# Substitutions in a minibinder against a RelE/ParE family toxin

The target is a bacterial RelE/ParE family toxin from a type II toxin-antitoxin system.

Target sequence: MTYSVSIKQSAAKAIDKLPREDRLRIITAIDQLKINPIAGSVLKGEFSGLRRIRIGSYRVVYEVQEQKLVVLVVRIGHRREVYR

Starting minibinder: DDELKFGIIPILRFEKEIKGKKKTITVLLGYYENEEKKEITFKDYYIIAEDENGKLTGELSSLDESKFTPEELKEIKEVVKEEEDKIEKKFLQ

Backbone model:
Amino acid sequence: MTYSVSIKQSAAKAIDKLPREDRLRIITAIDQLKINPIAGSVLKGEFSGLRRIRIGSYRVVYEVQEQKLVVLVVRIGHRREVYR
Amino acid sequence: DDELKFGIIPILRFEKEIKGKKKTITVLLGYYENEEKKEITFKDYYIIAEDENGKLTGELSSLDESKFTPEELKEIKEVVKEEEDKIEKKFLQ
């Protein structure tokens, strides 16, 4: 079963601001979610229903939309900022 | 906040000797599609060596363009432009 990946425009803009090496690491990790959408840890509380993967000091917060077969990336940022 | 369809694809793969070692070089092209607005954006391309397992998430590294001759870089940029045009044409149809 293969998912497609979508990304909120605000998250895409966050990627664009990163150093090139960090962008490469993040975009390749996001692409891998097509194969393994449950790779990220389940989040709780305010972010219930979302998952997170860790890439160095950055976090990618995403939702798995099982009915649509879509991984939706909703936030990307430094670990101290992404949950605010 | 718009939702964009995300794509990153290999567009060129070749072997090159770097520091006496033969490496498989892959050029990746990234882009976003906004299907609602019929817009496509090409942000960047990356020149990488594949890891020992051939995975994009393994020991990936972005190779410095200084590792390539001007002729190799010209060819890479020409392929990038050609692939962007193909993707855009198919998307806009």

All structures and outcomes here are computed rather than measured, with each effect judged by comparing predicted interfaces.

## Variant 1: K19D + G30F

Neither K19, in a binder loop, nor G30, on the binder's second strand, makes a lasting contact with the target.

The variant ranks higher and becomes the working design. F30 now rests against target I27, while D19 stays out of the interface. Covering a hydrophobic helix residue with a ring probably explains the gain, although neither substitution is tested alone.

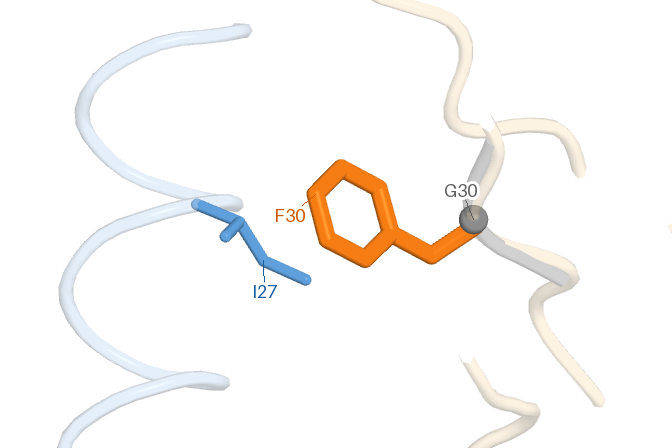
G30F beside target I27, with the old side chain gray, the new one orange and the target's residues blue. These views use one predicted model apiece and draw its polar contacts as dashes; the text counts only contacts that most of the models share.

## Variant 2: L4H + F30I + Y32F

On the binder's first strand, L4 pairs its backbone with target I7 and lies against target Q9. On the second, F30 covers target I27, and Y32 meets target I7 and A12.

Predicted affinity is much lower, and the substitutions are discarded. Binder H4 and I30 keep their predecessors' partners, but F32 exchanges target I7 for I15, and binder K43 loses its salt bridge to target D16. Losing the leucine, the ring at position 30 or the tyrosine hydroxyl could each contribute.

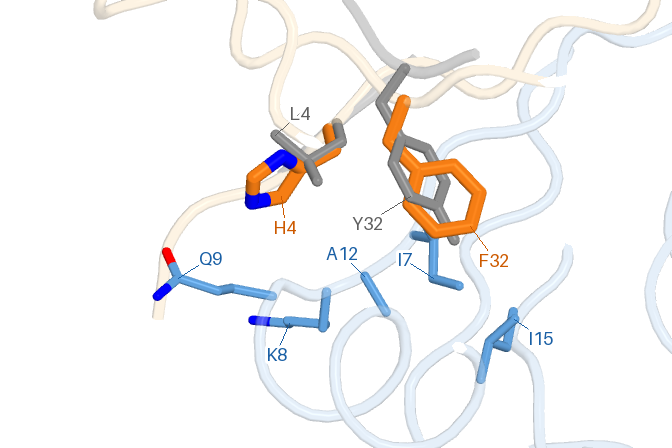
L4H and Y32F with target I7, K8, Q9, A12 and I15.

## Variant 3: D1S + E3I + F30Y

At the binder's N-terminus, D1 touches target K8 and hydrogen-bonds to target Q9 and S10. E3 lies against target K8 and L72, and F30 against target I27.

The ranking is essentially unchanged, so the working design stays. S1 has no stable partner, I3 retains target L72, and Y30 still covers target I27. The terminal hydrogen bonds appear to add little, perhaps because water competes for them.

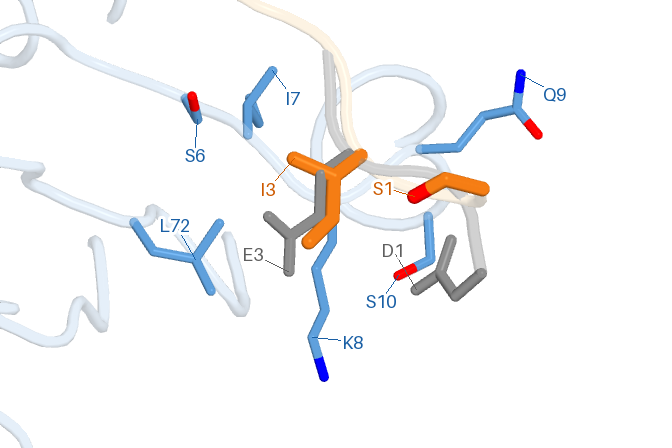
E3I and D1S near target K8, Q9, S10 and L72.

## Variant 4: F6L + D44T

Binder F6 pairs its backbone with target V5 and sets its ring among target V5, I27, I30 and D31. D44, on the third strand, forms salt bridges with target R20 and R23.

Predicted binding is about the same, and neither substitution is kept. L6 preserves the backbone pairing and reaches target V5 and I30, while T44 hydrogen-bonds to target R20. A smaller hydrophobic group and a neutral polar one seem adequate here.

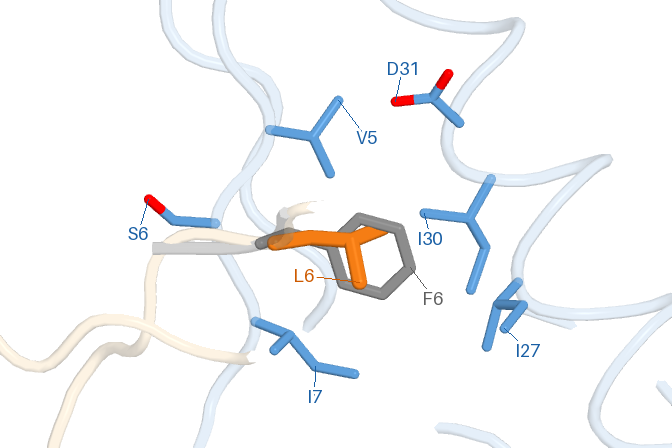
F6L among target V5, I27, I30 and D31.

## Variant 5: K43H + Y46F + S62N

On the binder's third strand, K43 pairs with the charge of target D16, and Y46 spans target R20, L24 and I27. Loop residue S62 only grazes target E21.

This variant is a poorer predicted binder and is set aside. F46 keeps the same partners, N62 remains marginal, and H43 offers target D16 a hydrogen bond in place of the salt bridge. The lost charge pairing is a plausible cause.

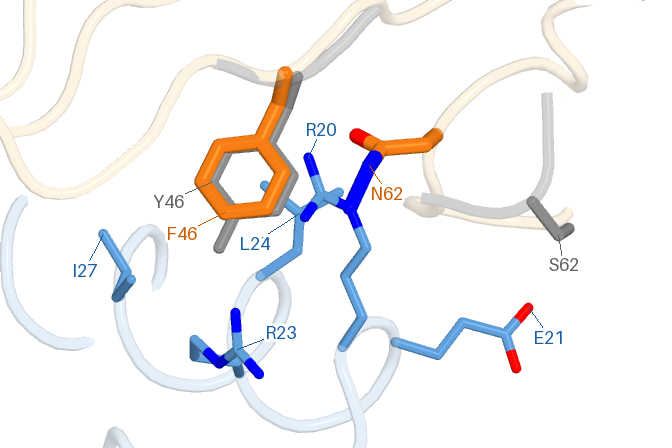
Y46F and S62N with target R20, E21, R23, L24 and I27.

## Variant 6: L28Q + K43Y + S62Y

Binder L28, on the second strand, brushes target T28, as S62 does target E21. K43 supplies the salt bridge to target D16.

The combination is predicted to weaken binding and is dropped. Q28 leaves the interface, yet Y43 reaches target I15, D16 and R23, and Y62 engages target R20 and L24. These added contacts apparently fail to repay what is lost, which again includes the positive charge at position 43.

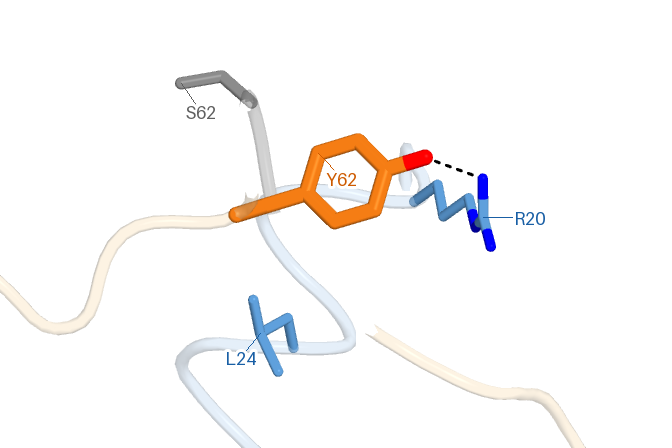
S62Y beside target R20 and L24, with the old binder superimposed on the new pose.

## Variant 7: D1E + F30R + S61E

Binder D1 contacts target K8, Q9 and S10, and F30 covers target I27. S61, in a loop, skims target E21 and L24.

With predicted affinity about level, the working design stands. E1 reproduces the aspartate's contacts, and E61 finds no lasting partner. R30 still lies on target I27 and forms a salt bridge with target D16, a benefit perhaps offset by the nearby positive charge of target R23.

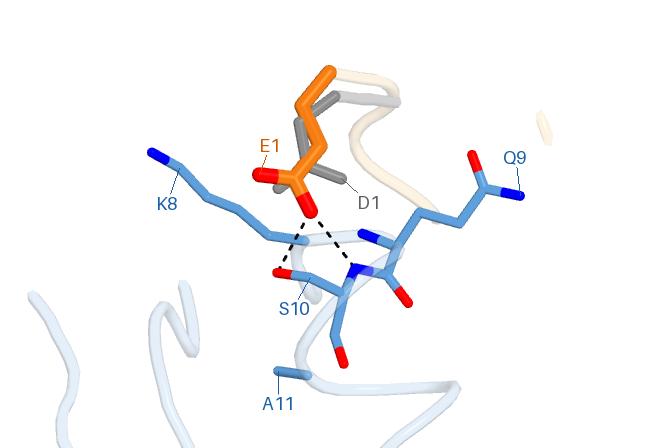
D1E alongside target K8, Q9, S10 and A11.

## Variant 8: E3D + F6W + F30V

Binder E3 touches target K8 and L72. F6 occupies the patch formed by target V5, I27, I30 and D31, sharing I27 with binder F30.

The variant ranks lower and is not retained. D3 gains a salt bridge to target K8, and W6 extends to target I7 and I15, but V30 hardly reaches target I27. Poorer coverage of that isoleucine may be responsible, though the bulk of tryptophan could also matter.

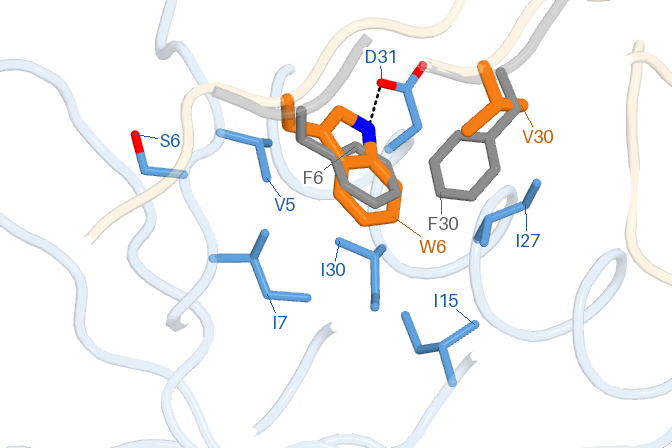
F6W and F30V with target V5, I7, I15, I27, I30 and D31.

## Variant 9: D2E + I8L + L56P

Binder D2 touches target Q9 and shares a backbone hydrogen bond with it. I8, on the first strand, meets target I27 and D31, while loop residue L56 has no regular target partner.

This design is expected to be a stronger binder, and all three substitutions enter the working design. E2 keeps the backbone bond, L8 has the same neighbours, and P56 stays off the target. The contacts do not explain the improvement.

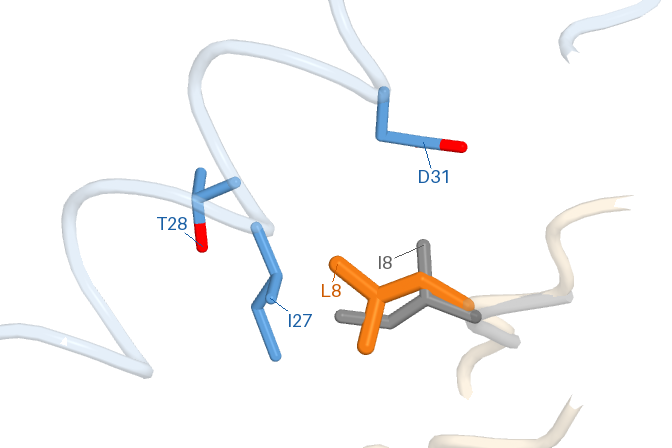
I8L next to target I27, T28 and D31.

## Variant 10: D1L + Y46A

Binder D1 hydrogen-bonds to target Q9 and S10, while the ring of Y46 lies along target R20, L24 and I27.

The pair ranks far lower and is rejected. L1 loses the terminal contacts, A46 reaches only target L24, and binder E3 loses a salt bridge to target K8. Because variant 3 gives up the same terminal contacts without evident cost, removal of the ring at position 46 is the likelier cause.

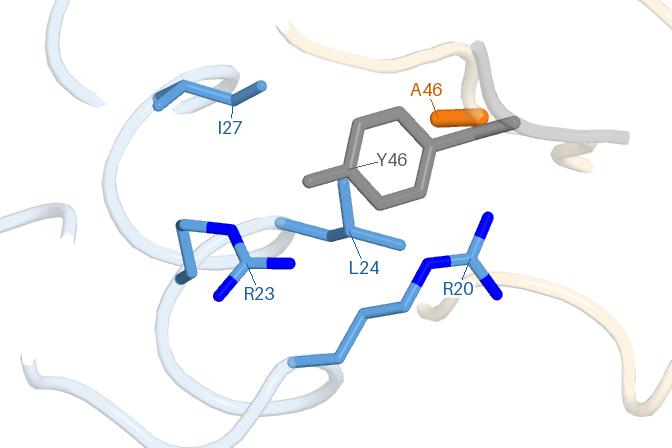
Y46A facing target R20, R23, L24 and I27.

## Variant 11: E3N + Y32P + K43L

In the working design, E3 and K43 form salt bridges with target K8 and D16, respectively. Y32 sits against target I7 and A12.

A much weaker binder is predicted, so nothing carries forward. N3 hydrogen-bonds to target K8, P32 retains only target A12, and L43 disengages. Proline lacks a backbone amide hydrogen and generally suits strands poorly, which may compound the loss of the ring and both charge pairs.

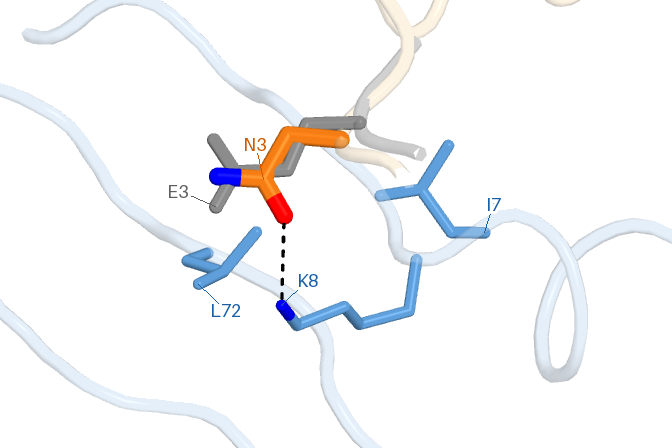
E3N with target I7, K8 and L72.

## Variant 12: L8V + S62V

Binder L8 rests on target I27 and D31. In the current working design, S62 hydrogen-bonds to target R20 and E21.

The variant ranks about level with the working design, which remains in place. V8 keeps both partners, while V62 touches target E21 without hydrogen bonding. Position 8 appears to accept a smaller aliphatic group, and the serine's bonds seem dispensable.

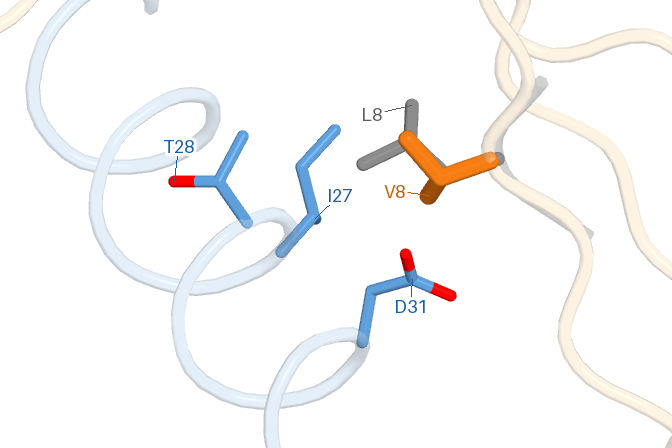
L8V beside target I27, T28 and D31.

## Variant 13: E3I + E50I + S61G

Binder E3 pairs with the charge of target K8 and touches target L72. E50, on the third strand, lies outside the interface, and S61 is at its fringe, near target E21 and L24.

Predicted affinity hardly moves, and the substitutions are not adopted. I3 lies against target K8 and L72, while I50 and G61 make no persistent contact. Nonpolar packing at position 3 may substitute for the salt bridge.

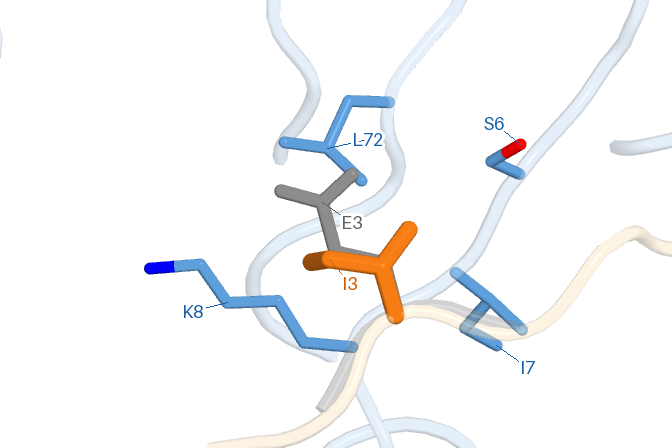
E3I with target S6, I7, K8 and L72.

## Variant 14: E3I + I18L + S62G

Binder E3 again starts beside target K8 and L72, and S62 bonds to target R20 and E21. I18, on the first strand, has no consistent target contact.

No appreciable change in binding is predicted, leaving the working design as it is. I3 keeps only target L72, G62 just grazes target L24, and binder S61 settles against target E21. The result suggests that neither the charge at position 3 nor the hydroxyl at 62 is essential.

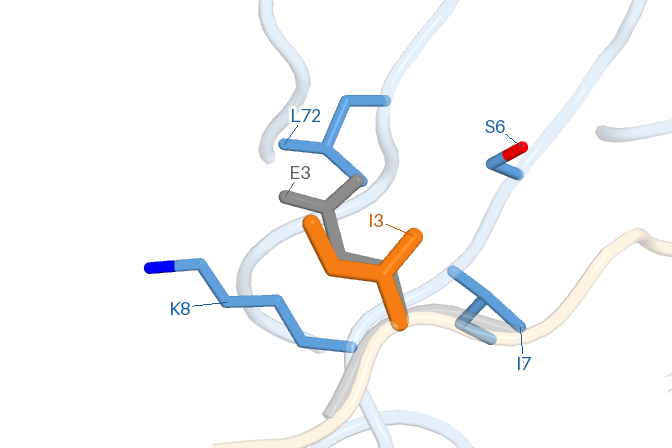
E3I opposite target S6, I7, K8 and L72.

## Variant 15: F6R + Y32W + D44E

Binder F6 joins backbone pairing at target V5 to packing around target I27 and I30. Y32 meets target I7 and A12, and D44 forms a salt bridge with target R20.

Predicted affinity is lower, and the variant is abandoned. W32 adds contacts with target I15 and D16, and E44 bridges target R20 and R23. R6 pairs with target D31, but approaches the like charge of target K34 and loses target V5 and I30, backbone bond included. Disruption of this hydrophobic anchor probably outweighs the new salt bridges.

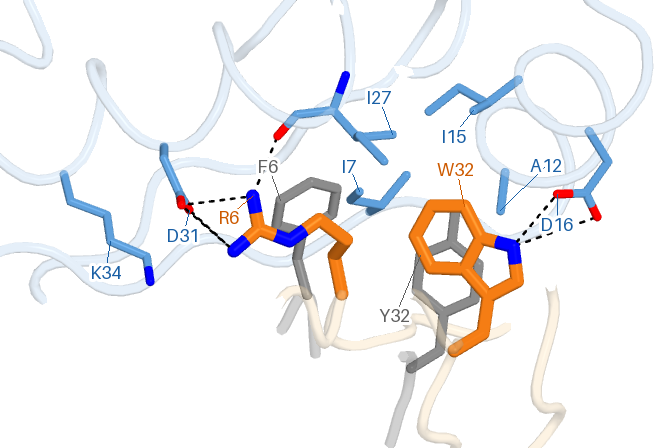
F6R and Y32W among target I7, A12, I15, D16, I27, D31 and K34.

## Variant 16: F30W + S62G

Binder F30 covers target I27, and S62 hydrogen-bonds to target R20 and E21.

The result is a comparable predicted binder that does not displace the working design. W30 spreads over target I15, R23 and I27, while G62 gives up the hydrogen bonds. Since S62G also appears harmless in variant 14, the larger ring seems to offer no clear advantage.

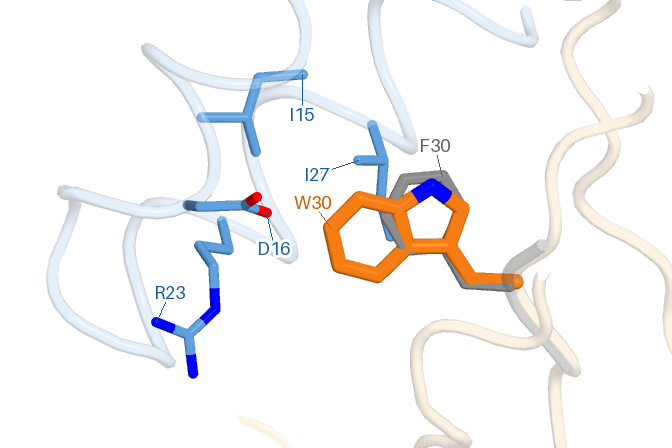
F30W with target I15, D16, R23 and I27.

## Variant 17: Y46F + L60I

Binder Y46 spans target R20, L24 and I27, and loop residue L60 leans on target L24 and T28.

The ranking holds roughly steady, and the working design is retained. Both new side chains keep these partners. Position 46 therefore appears to need its ring more than its hydroxyl, which also points away from Y46F as the cause of the loss in variant 5.

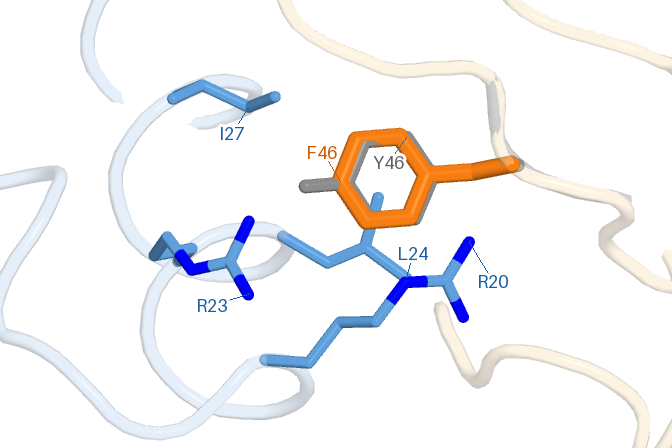
Y46F against target R20, R23, L24 and I27.

## What the target asks of a binder

The best design is variant 9, which ranks higher than the start and carries D2E + I8L + K19D + G30F + L56P.

Final sequence: DEELKFGLIPILRFEKEIDGKKKTITVLLFYYENEEKKEITFKDYYIIAEDENGKPTGELSSLDESKFTPEELKEIKEVVKEEEDKIEKKFLQ

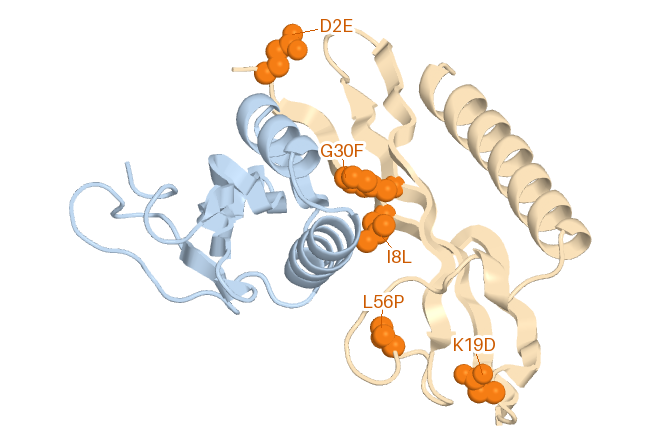
The final complex, with the target pale blue, the binder pale orange and side chains that differ from the start as orange spheres.

The predictions favor a binder that pairs its backbone with the target strand at V5 and I7, through binder positions 6 and 4, and covers the helical surface around target L24 and I27. Because substitutions always come in groups, the preferences at single positions are inferences.

On the binder, the favored side chains are phenylalanine or leucine at 6, an aliphatic group at 8, tyrosine at 32 and an aromatic ring at 46. Position 30 suits a ring or long side chain that reaches target I27. Lysine is favored at 43, opposite target D16, as every variant replacing it ranks lower. Aspartate or threonine at 44 can engage target R20, and binder positions 1, 3, 61 and 62 are more permissive.

The predictions disfavor alanine at 46, proline at 32, arginine at 6 and possibly β-branched residues at 30. Extra contacts from larger side chains bring no dependable predicted gain once the hydrophobic surface is covered.